A tryptophan on a strand of the target, a bacterial DUF6504 domain-containing protein, is the most distinctive residue of the site addressed by this antibody Fv. All structures and outcomes here come from computation, so they predict binding and do not measure it.

Target sequence: MTFETIDEPIEVITYFDKKQMKPIRFRWRDRAYRVAAINGIWYDIKGRNREYHFHVATRESGSFELIYDSGDFVWKLGRVCLDD

Starting Fv: VH: DVQLQESGPSLVKPSQTLSLTCSVTGDSITYGYWSWIRKFPGNRLEYMGYVSSSGNAYYNPSLKSRISITRDTSKNQYYLDLNSVTTEDTATYYCANVFQFYWGQGTLVTVSA VL: DIVLTQSPATLSVTPGNSVSLSCRASQSVSKPLHWYQQKSHESPRLLIKYADQLESGIPSRFRGRGRGTRFRLSINSVETEDFGMYFCQQLYDFPLTFGGGTKLEIK

This is the structural model for those sequences.
């Protein structure tokens, strides 16, 4: 089983705590997912902006890469590892 | 603090099954990727596989169908079974959660007649 | 499988000098590339995560850089405790492979 590239926009409930940003829950293809652990945070430079990557495990199963584009203020789902 | 500890036999005969237990304290194995990794003589590291939050496992193709990784969340333990071992399987075995950067102390398993 | 090639295999250095270790991936691994130090009879010690993030408690003489397929670990003014094995590991795609290692030894 490997990570698969999805690259789709998603809706993310995000928590800000003293200038920290954390995804809490997201919706993908009409299913809701609850973040159970943040396994990693990193960023890439995209022009003059940053793309923030959140590697998360969810309570609903699987591992997800949630990507926040600081220039457009949107979230997308990058890669997933679905445990089927 | 999170601790991972390997346990099991240090000597296994060829053709037998190598069975190891990882006991985890300080964190729940319900979520995340709980892995087995081994280091061969000569310092080569091999990622063997993991068991995930769904209870499903993923195995390095290099181990083909010889490997099984399972878990028991009620005991907060996960397990390695490696079948049909040969002397080439002599290594130090680590349990690890590499996404959280947790490592056990490692246990040397020697495969010898 | 993503192959990580580390070079050189062995690096001999006099303490006080600086070194740079290479890790090259057979295909892009983006930023999830991590550096470990491992001394004899010890578990791997995380030095650098996500190519360039220094782990808490690791001396600032260690520095990582790179993304994609080319990564480097630099050690400024090597100290005697720095000798040992260095491994890179990618967490981009399964299996989560390791490089073959670089042995840092005293000259």
């Amino acid at each position: 089983m490997t990570f698969e590239t999805i690259d789709e926009p998603i809706e993310v409930i995000t928590y800000f705590d003293k200038k920290q940003m954390k995804p809490i829950r997201f919706r993908w293809r009409d299913r809701a997912y609850r973040v159970a652990a943040i396994n990693g945070i990193w960023y890439d430079i995209k022009g003059r902006n940053r793309e923030y990557h959140f590697h998360v495990a969810t309570r609903e199963s699987g591992s997800f890469e949630l990507i926040y584009d600081s220039g457009d203020f949107v979230w997308k789902l990058g890669r997933v590892c679905l445990d089927d | 603090d999170v601790q991972l500890q390997e346990s099991g036999p240090s000597l296994v005969k060829p053709s037998q099954t190598l069975s190891l237990t990882c006991s985890v304290t300080g964190d729940s194995i319900t979520y995340g990727y709980w892995s087995w990794i081994r280091k061969f003589p000569g310092n080569r590291l091999e990622y063997m596989g993991y068991v995930s939050s769904s209870g499903n496992a993923y195995y390095n193709p290099s181990l083909k169908s010889r490997i099984s990784i399972t878990r028991d969340t009620s005991k907060n333990q996960y397990y390695l079974d490696l079948n049909s071992v040969t002397t080439e399987d002599t290594a130090t075995y680590y349990c690890a959660n590499v996404f959280q950067f947790y490592w056990g102390q490692g246990t040397l398993v020697t495969v010898s007649a | 499988d993503i192959v990580l090639t580390q070079s050189p295999a062995t690096l001999s250095v006099t303490p006080g000098n600086s070194v740079s270790l290479s890790c090259r991936a057979s295909q892009s691994v983006s930023k999830p590339l991590h550096w470990y130090q491992q001394k004899s009879h010890e578990s791997p010690r995380l030095l650098i995560k996500y190519a360039d993030q220094l782990e808490s408690g690791i001396p600032s003489r260690f520095r990582g850089r790179g993304r994609g397929t080319r990564f480097r670990l630099s050690i400024n003014s090597v100290e005697t405790e720095d000798f040992g094995m260095y491994f890179c590991q990618q967490l981009y795609d399964f299996p989560l492979t390791f490089g073959g290692g670089t042995k840092l030894e005293i000259k």

Numbering runs sequentially along each chain. Antibody residues carry VH or VL, and residues without a chain label belong to the target.

At the start, the target's Trp42 lies against VL Lys31, VL Pro32 and VL Tyr50, while VL Arg67 forms a salt bridge with Asp44. The heavy chain reaches Ala36, Asn39, His55, Arg59, Ser63 and Asp83. This design is the current lead until a trial outranks it.

What does VH Phe99His do in CDR-H3? The variant ranks worse and is set aside. The phenylalanine rests against the strand residues Asn39 and His55, whereas with histidine the model cannot place the Fv reliably. A smaller, more polar ring may serve less well in this starting context, but there are no dependable new contacts to test that idea.

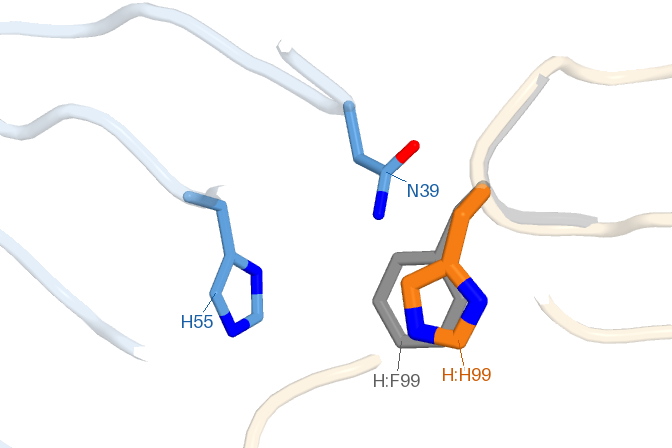
VH Phe99His, overlaid on the earlier pose near target Asn39 and His55, with the old side chain gray, the new one orange and target residues blue. Dashes in these pictures mark polar contacts in a single prediction; the text counts only contacts that most of the models share.

How does VH Tyr58Glu, in CDR-H2, compare? Computed binding is about level, so the current lead stays. Glutamate keeps the tyrosine's contact with Met1 and adds a hydrogen bond to its backbone. VH Tyr33 and VH Tyr50 also reach Met1, but VL Phe94 leaves Phe3, and these gains and losses may cancel.

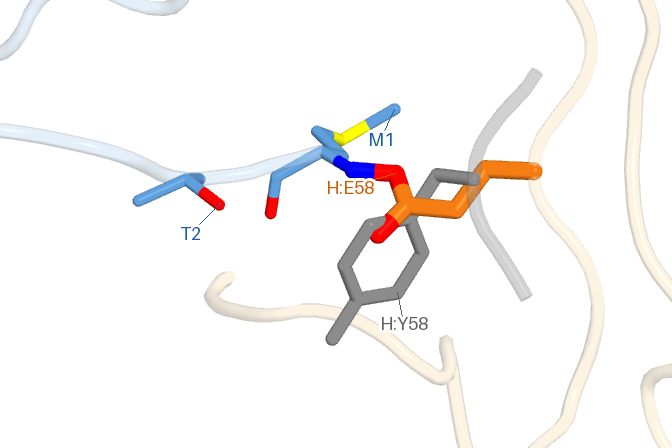
VH Tyr58Glu beside target Met1 and Thr2.

What follows from VH Ser54His, in the same loop? Computed binding goes up, and this becomes the current lead. The serine touches Asp83, while the longer histidine lies against the loop residue Ser61. The pose shifts: VH Tyr33 gains contact with Met1 and Asn39 and a hydrogen bond to His55. Meanwhile VL Tyr50 leaves Gly40, and the hydrogen bonds from VH Ser52 to Asp83 and from VL Gln53 to the Ile41 backbone disappear. The benefit may come from the new seating as much as from the histidine's own contact.

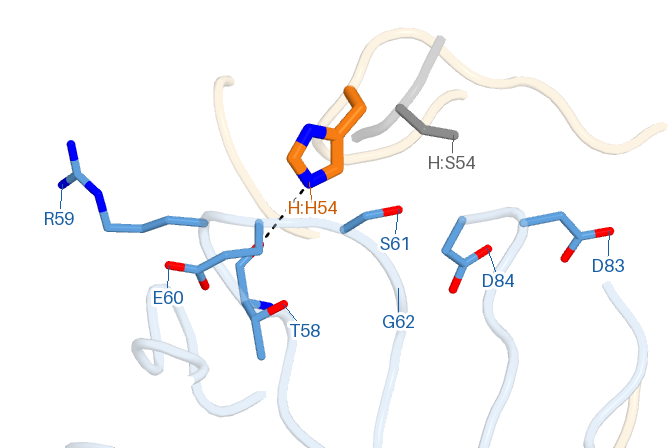
VH Ser54His with the target stretch from Thr58 to Gly62, plus Asp83 and Asp84.

Where does VL Pro32Thr + Tyr50Ile, spanning CDR-L1 and CDR-L2, land? It ranks far lower and is dropped. Both original rings lie against Trp42, and the tyrosine also meets Ile41. The variant has no trustworthy pose. Short branched side chains plausibly cover a broad indole less well, although the pairing hides how much each swap costs.

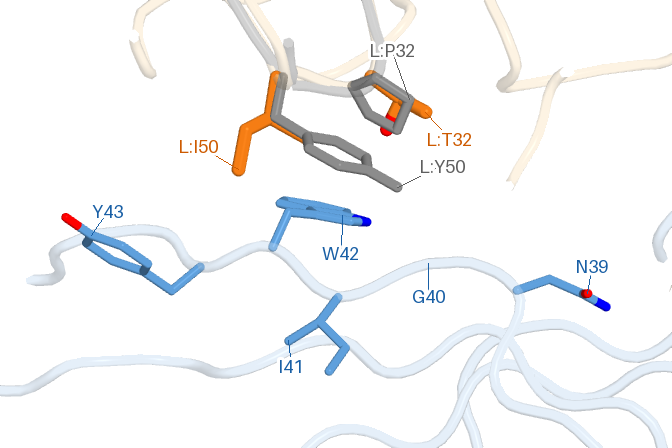
VL Pro32Thr + Tyr50Ile, overlaid on the earlier pose beside target Asn39 through Tyr43.

What happens with VH Tyr33Val in CDR-H1? Computed binding goes down, and tyrosine is retained. Its ring touches Met1, Asn39, His55 and Asp84, and it hydrogen-bonds to His55, Ser63 and Asp84. Valine only grazes Met1, and neighboring contacts with Ala36, Ile38 and Asp84 vanish too. The position seems to need both reach and a polar tip, and valine offers neither.

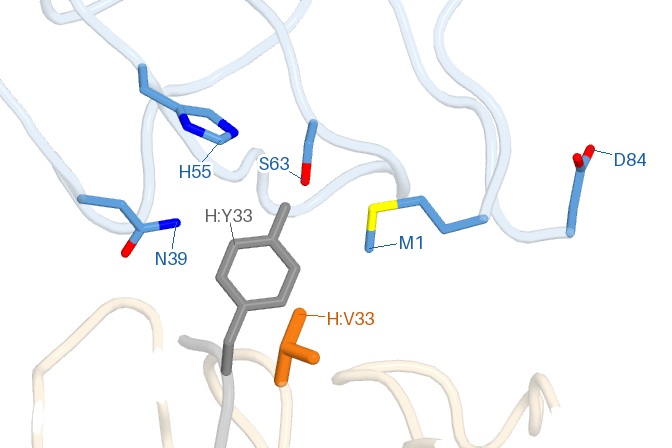
VH Tyr33Val among target Met1, Asn39, His55, Ser63 and Asp84.

How does VH Gln100Lys, in CDR-H3, fare? It ranks about the same and is not adopted. Glutamine hydrogen-bonds to the Ile38 backbone, whereas lysine merely brushes Asn39. A new hydrogen bond from VH Ser52 to Asp84 may offset the loss, or the glutamine's bond may simply contribute little.

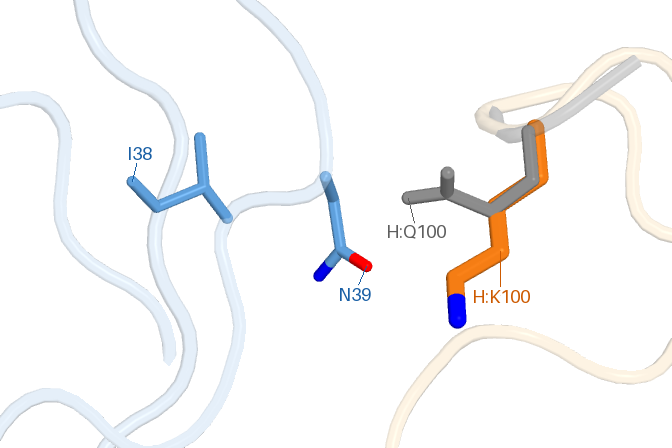
VH Gln100Lys near target Ile38 and Asn39.

What is the effect of VL Tyr50Phe? Computed binding goes down sharply, leaving the current lead in place. Phenylalanine still meets Ile41 and Trp42 and even adds Gly40. Elsewhere, however, VH Tyr33 loses its hold on His55, and VH Tyr50 its hydrogen bond to Asp84. Only a hydroxyl has been removed, so that group may help position the whole Fv, but the local contacts do not explain so large a fall.

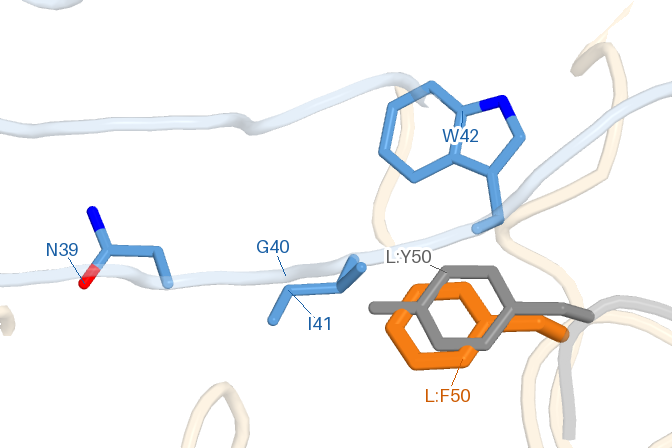
VL Tyr50Phe beside target Asn39, Gly40, Ile41 and Trp42.

What comes of VH Tyr31Phe + Ser52Phe, in CDR-H1 and CDR-H2? The pair ranks far worse and is discarded. VH Phe31 touches Ala36 and Arg59, as the tyrosine does. VH Phe52 replaces a faint contact with Asp84 by contacts with Ala57, Gly62 and Asp83, and VH Asn56 also meets Asp83. Yet VH Tyr33 loses its hydrogen bonds to His55 and Asp84. The added bulk may disturb that polar network, though neither swap is tested alone.

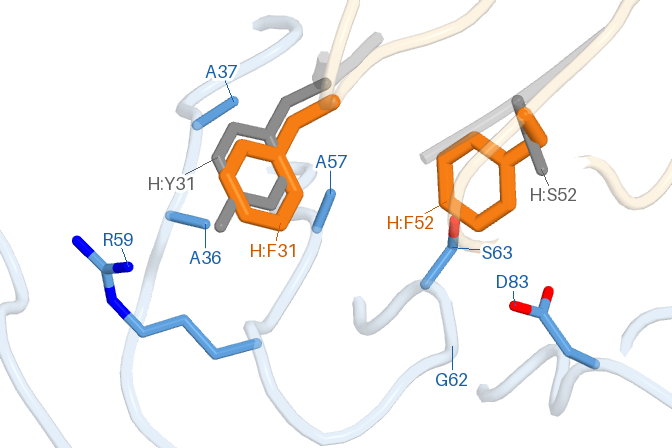
VH Tyr31Phe + Ser52Phe with target Ala36, Ala57, Arg59, Gly62 and Asp83.

How does the Fv respond to VH Tyr50His in CDR-H2? This variant ranks higher and takes over as the current lead. Histidine keeps the contact with Met1 but gives up the tyrosine's hydrogen bond to Asp84, which VH Ser52 now bonds instead. Perhaps the smaller ring lets the loop settle around that acidic residue, although an exchange of partners does not clearly explain the gain.

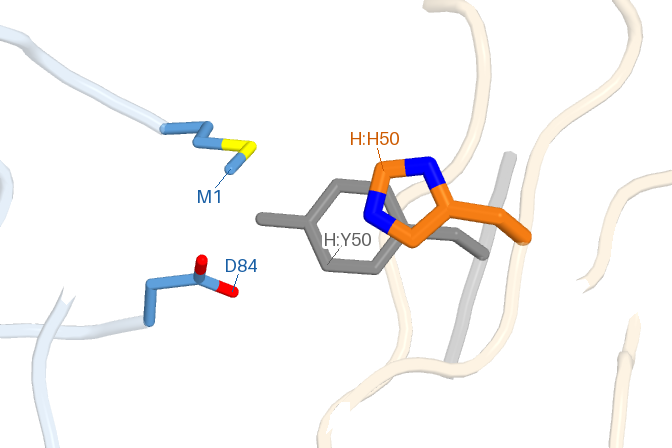
VH Tyr50His with target Met1 and Asp84.

What about VH Tyr31Trp + Phe99His, in CDR-H1 and CDR-H3? Computed binding goes up, and both swaps are carried forward. In the current lead VH Tyr31 touches only Ala36, while tryptophan spreads over Ala36, Ala37 and Arg59. VH His99 keeps Asn39 but loses His55. VL Lys31 now meets Asp44 and VL Asp93 forms a salt bridge with Arg79, though VL Arg67 comes near the like-charged Lys46.

A broad indole suits the small, nonpolar alanines, and VH Phe99His alone ranked worse earlier, so tryptophan is the likelier source of the gain. The surrounding design has changed since then, however, so the credit remains uncertain.

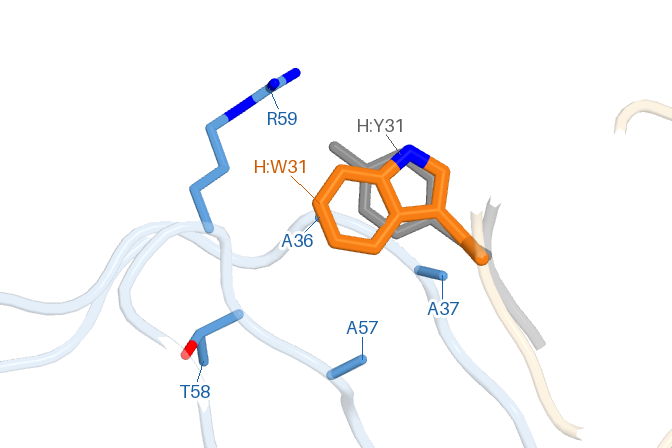
VH Tyr31Trp beside target Ala36, Ala37, Ala57, Thr58 and Arg59.

Where does VH Gly32Leu + VL Tyr50Trp, in CDR-H1 and CDR-L2, place? It ranks much lower, and neither swap is kept. The glycine only skims Asn39, and the tyrosine sits against Ile41 and Trp42. No dependable pose emerges for the variant. Either larger side chain could crowd this strand, and the earlier result with phenylalanine makes the loss of VL Tyr50 a reasonable suspect.

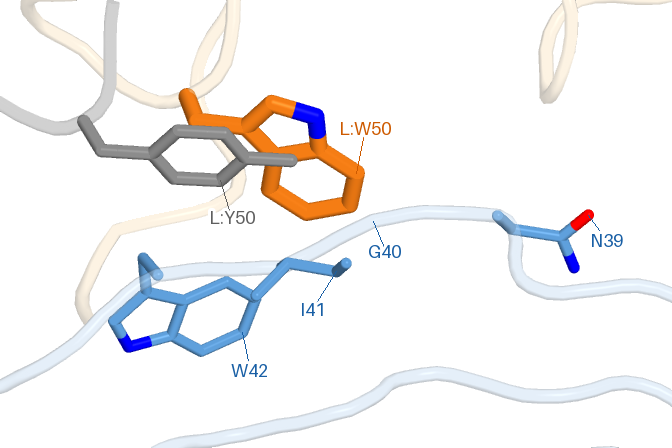
VL Tyr50Trp near target Asn39, Gly40, Ile41 and Trp42.

What does VL Asp93Asn do in CDR-L3? Computed binding hardly moves, and aspartate stays. Its salt bridge with Arg79 becomes a hydrogen bond from the neutral amide. A polar partner appears to be enough for this arginine, with little added by the charge.

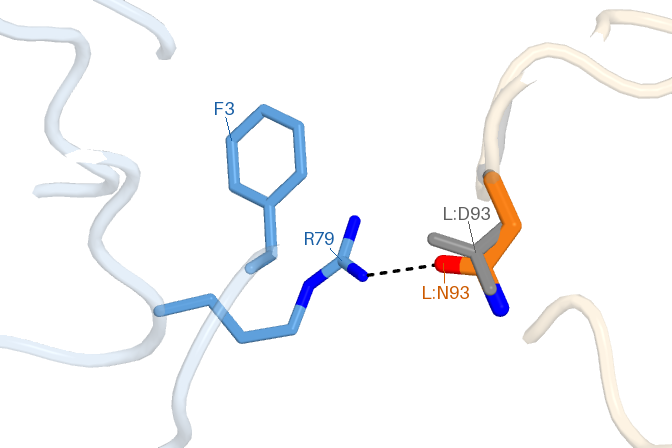
VL Asp93Asn with target Phe3 and Arg79.

How does VH His54Ser, a return to the starting residue, compare? The variant ranks worse, so histidine remains. By now the histidine hydrogen-bonds to the backbones of Thr58 and Ser61 and rests against Arg59 and Ser61. Serine bonds to the Asp84 backbone instead, and VH Asn56 loses its contacts with Asp84. Even the easing of the like-charge approach to Lys46 does not compensate. Together with the forward swap, this suggests that reaching the Ser61 loop matters.

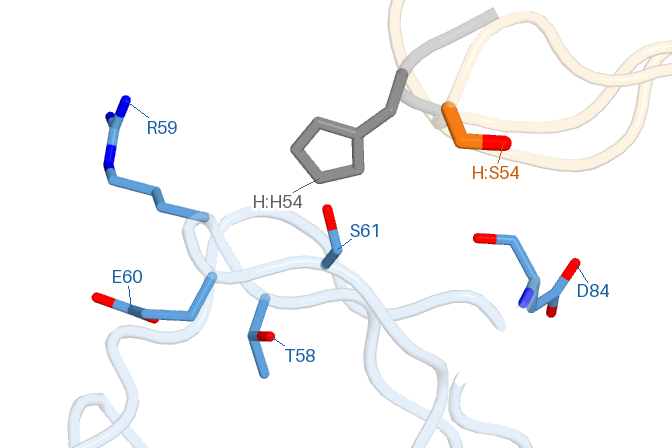
VH His54Ser with target Thr58 through Ser61 and Asp84.

What results from VL Tyr50Met? Computed binding goes down steeply, and the current lead is unchanged. The tyrosine's contacts with Ile41 and Trp42 give way to a complex too uncertain to interpret. Methionine is hydrophobic but flexible, with neither ring nor hydroxyl. Since phenylalanine also fares poorly, this spot seems to favor the complete tyrosine side chain.

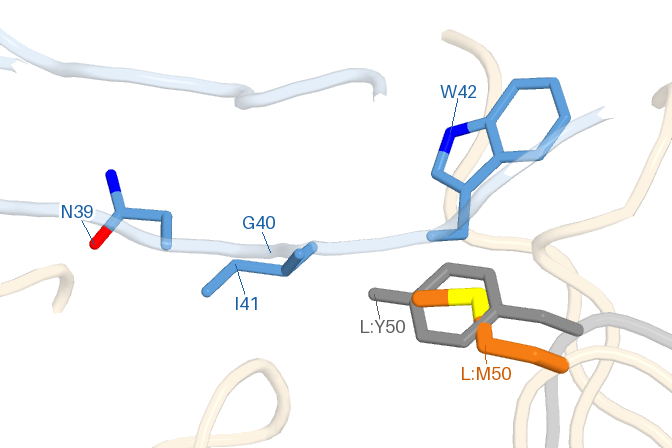
VL Tyr50Met beside target Asn39, Gly40, Ile41 and Trp42.

How does VH Gly32His + VL Leu91Ser, in CDR-H1 and CDR-L3, fare? The pair ranks better and becomes the current lead. Histidine turns the glycine's marginal contact with Asn39 into a hydrogen bond, while neither residue at VL 91 touches the target consistently. VH His54 gains Gly62 and a bond to the Asp84 backbone, and VL Arg67 no longer sits close to Lys46. VH Trp31 loses Arg59, and VH Ser52 trades its hydrogen bond to Asp84 for simple contact. The new bond to Asn39 is a plausible cause, but an indirect effect of VL Ser91 cannot be excluded.

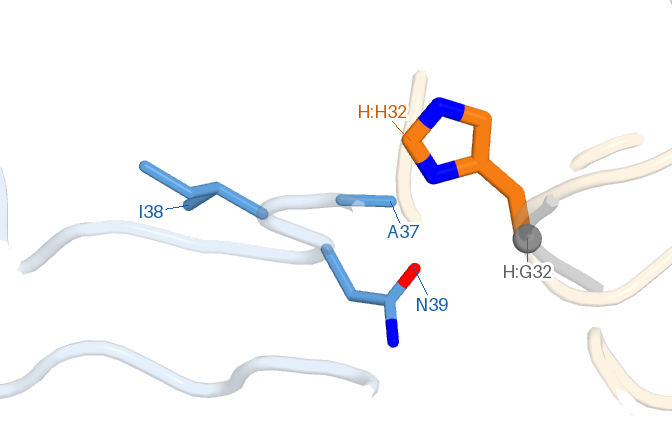
VH Gly32His near target Ala37, Ile38 and Asn39.

This design is the best overall. It carries VH Tyr31Trp + Gly32His + Tyr50His + Ser54His + Phe99His and VL Leu91Ser, ranks far higher than the start, and has a confidently predicted interface.

Final Fv: VH: DVQLQESGPSLVKPSQTLSLTCSVTGDSITWHYWSWIRKFPGNRLEYMGHVSSHGNAYYNPSLKSRISITRDTSKNQYYLDLNSVTTEDTATYYCANVHQFYWGQGTLVTVSA VL: DIVLTQSPATLSVTPGNSVSLSCRASQSVSKPLHWYQQKSHESPRLLIKYADQLESGIPSRFRGRGRGTRFRLSINSVETEDFGMYFCQQSYDFPLTFGGGTKLEIK

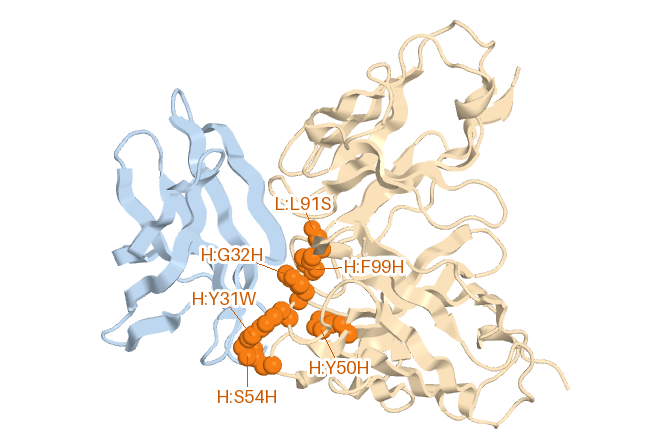
The whole final complex, with the target pale blue, the Fv pale orange and side chains that differ from the start as orange spheres.

For this target, the predictions favor tyrosine at VL 50 against Ile41 and Trp42, with VL Pro32 alongside, and tyrosine at VH 33 to link His55, Ser63 and Asp84. They favor histidine at VH 54, long and polar enough to engage the loop around Ser61, and histidine over tyrosine at VH 50. With less certainty, because the swaps come in pairs, they favor a broad aromatic at VH 31 over Ala36 and Ala37 and a hydrogen-bonding side chain at VH 32 facing Asn39.

VH 58, VH 100 and VL 93 tolerate the polar alternatives tried, while histidine at VH 99 appears to depend on its context. The predictions argue against replacing VL Tyr50, shortening VH Tyr33 or VH His54, and possibly adding bulk at VH 52. Extra local contact is a poor bargain in these models when it comes with the loss of VH Tyr33's hydrogen bonds.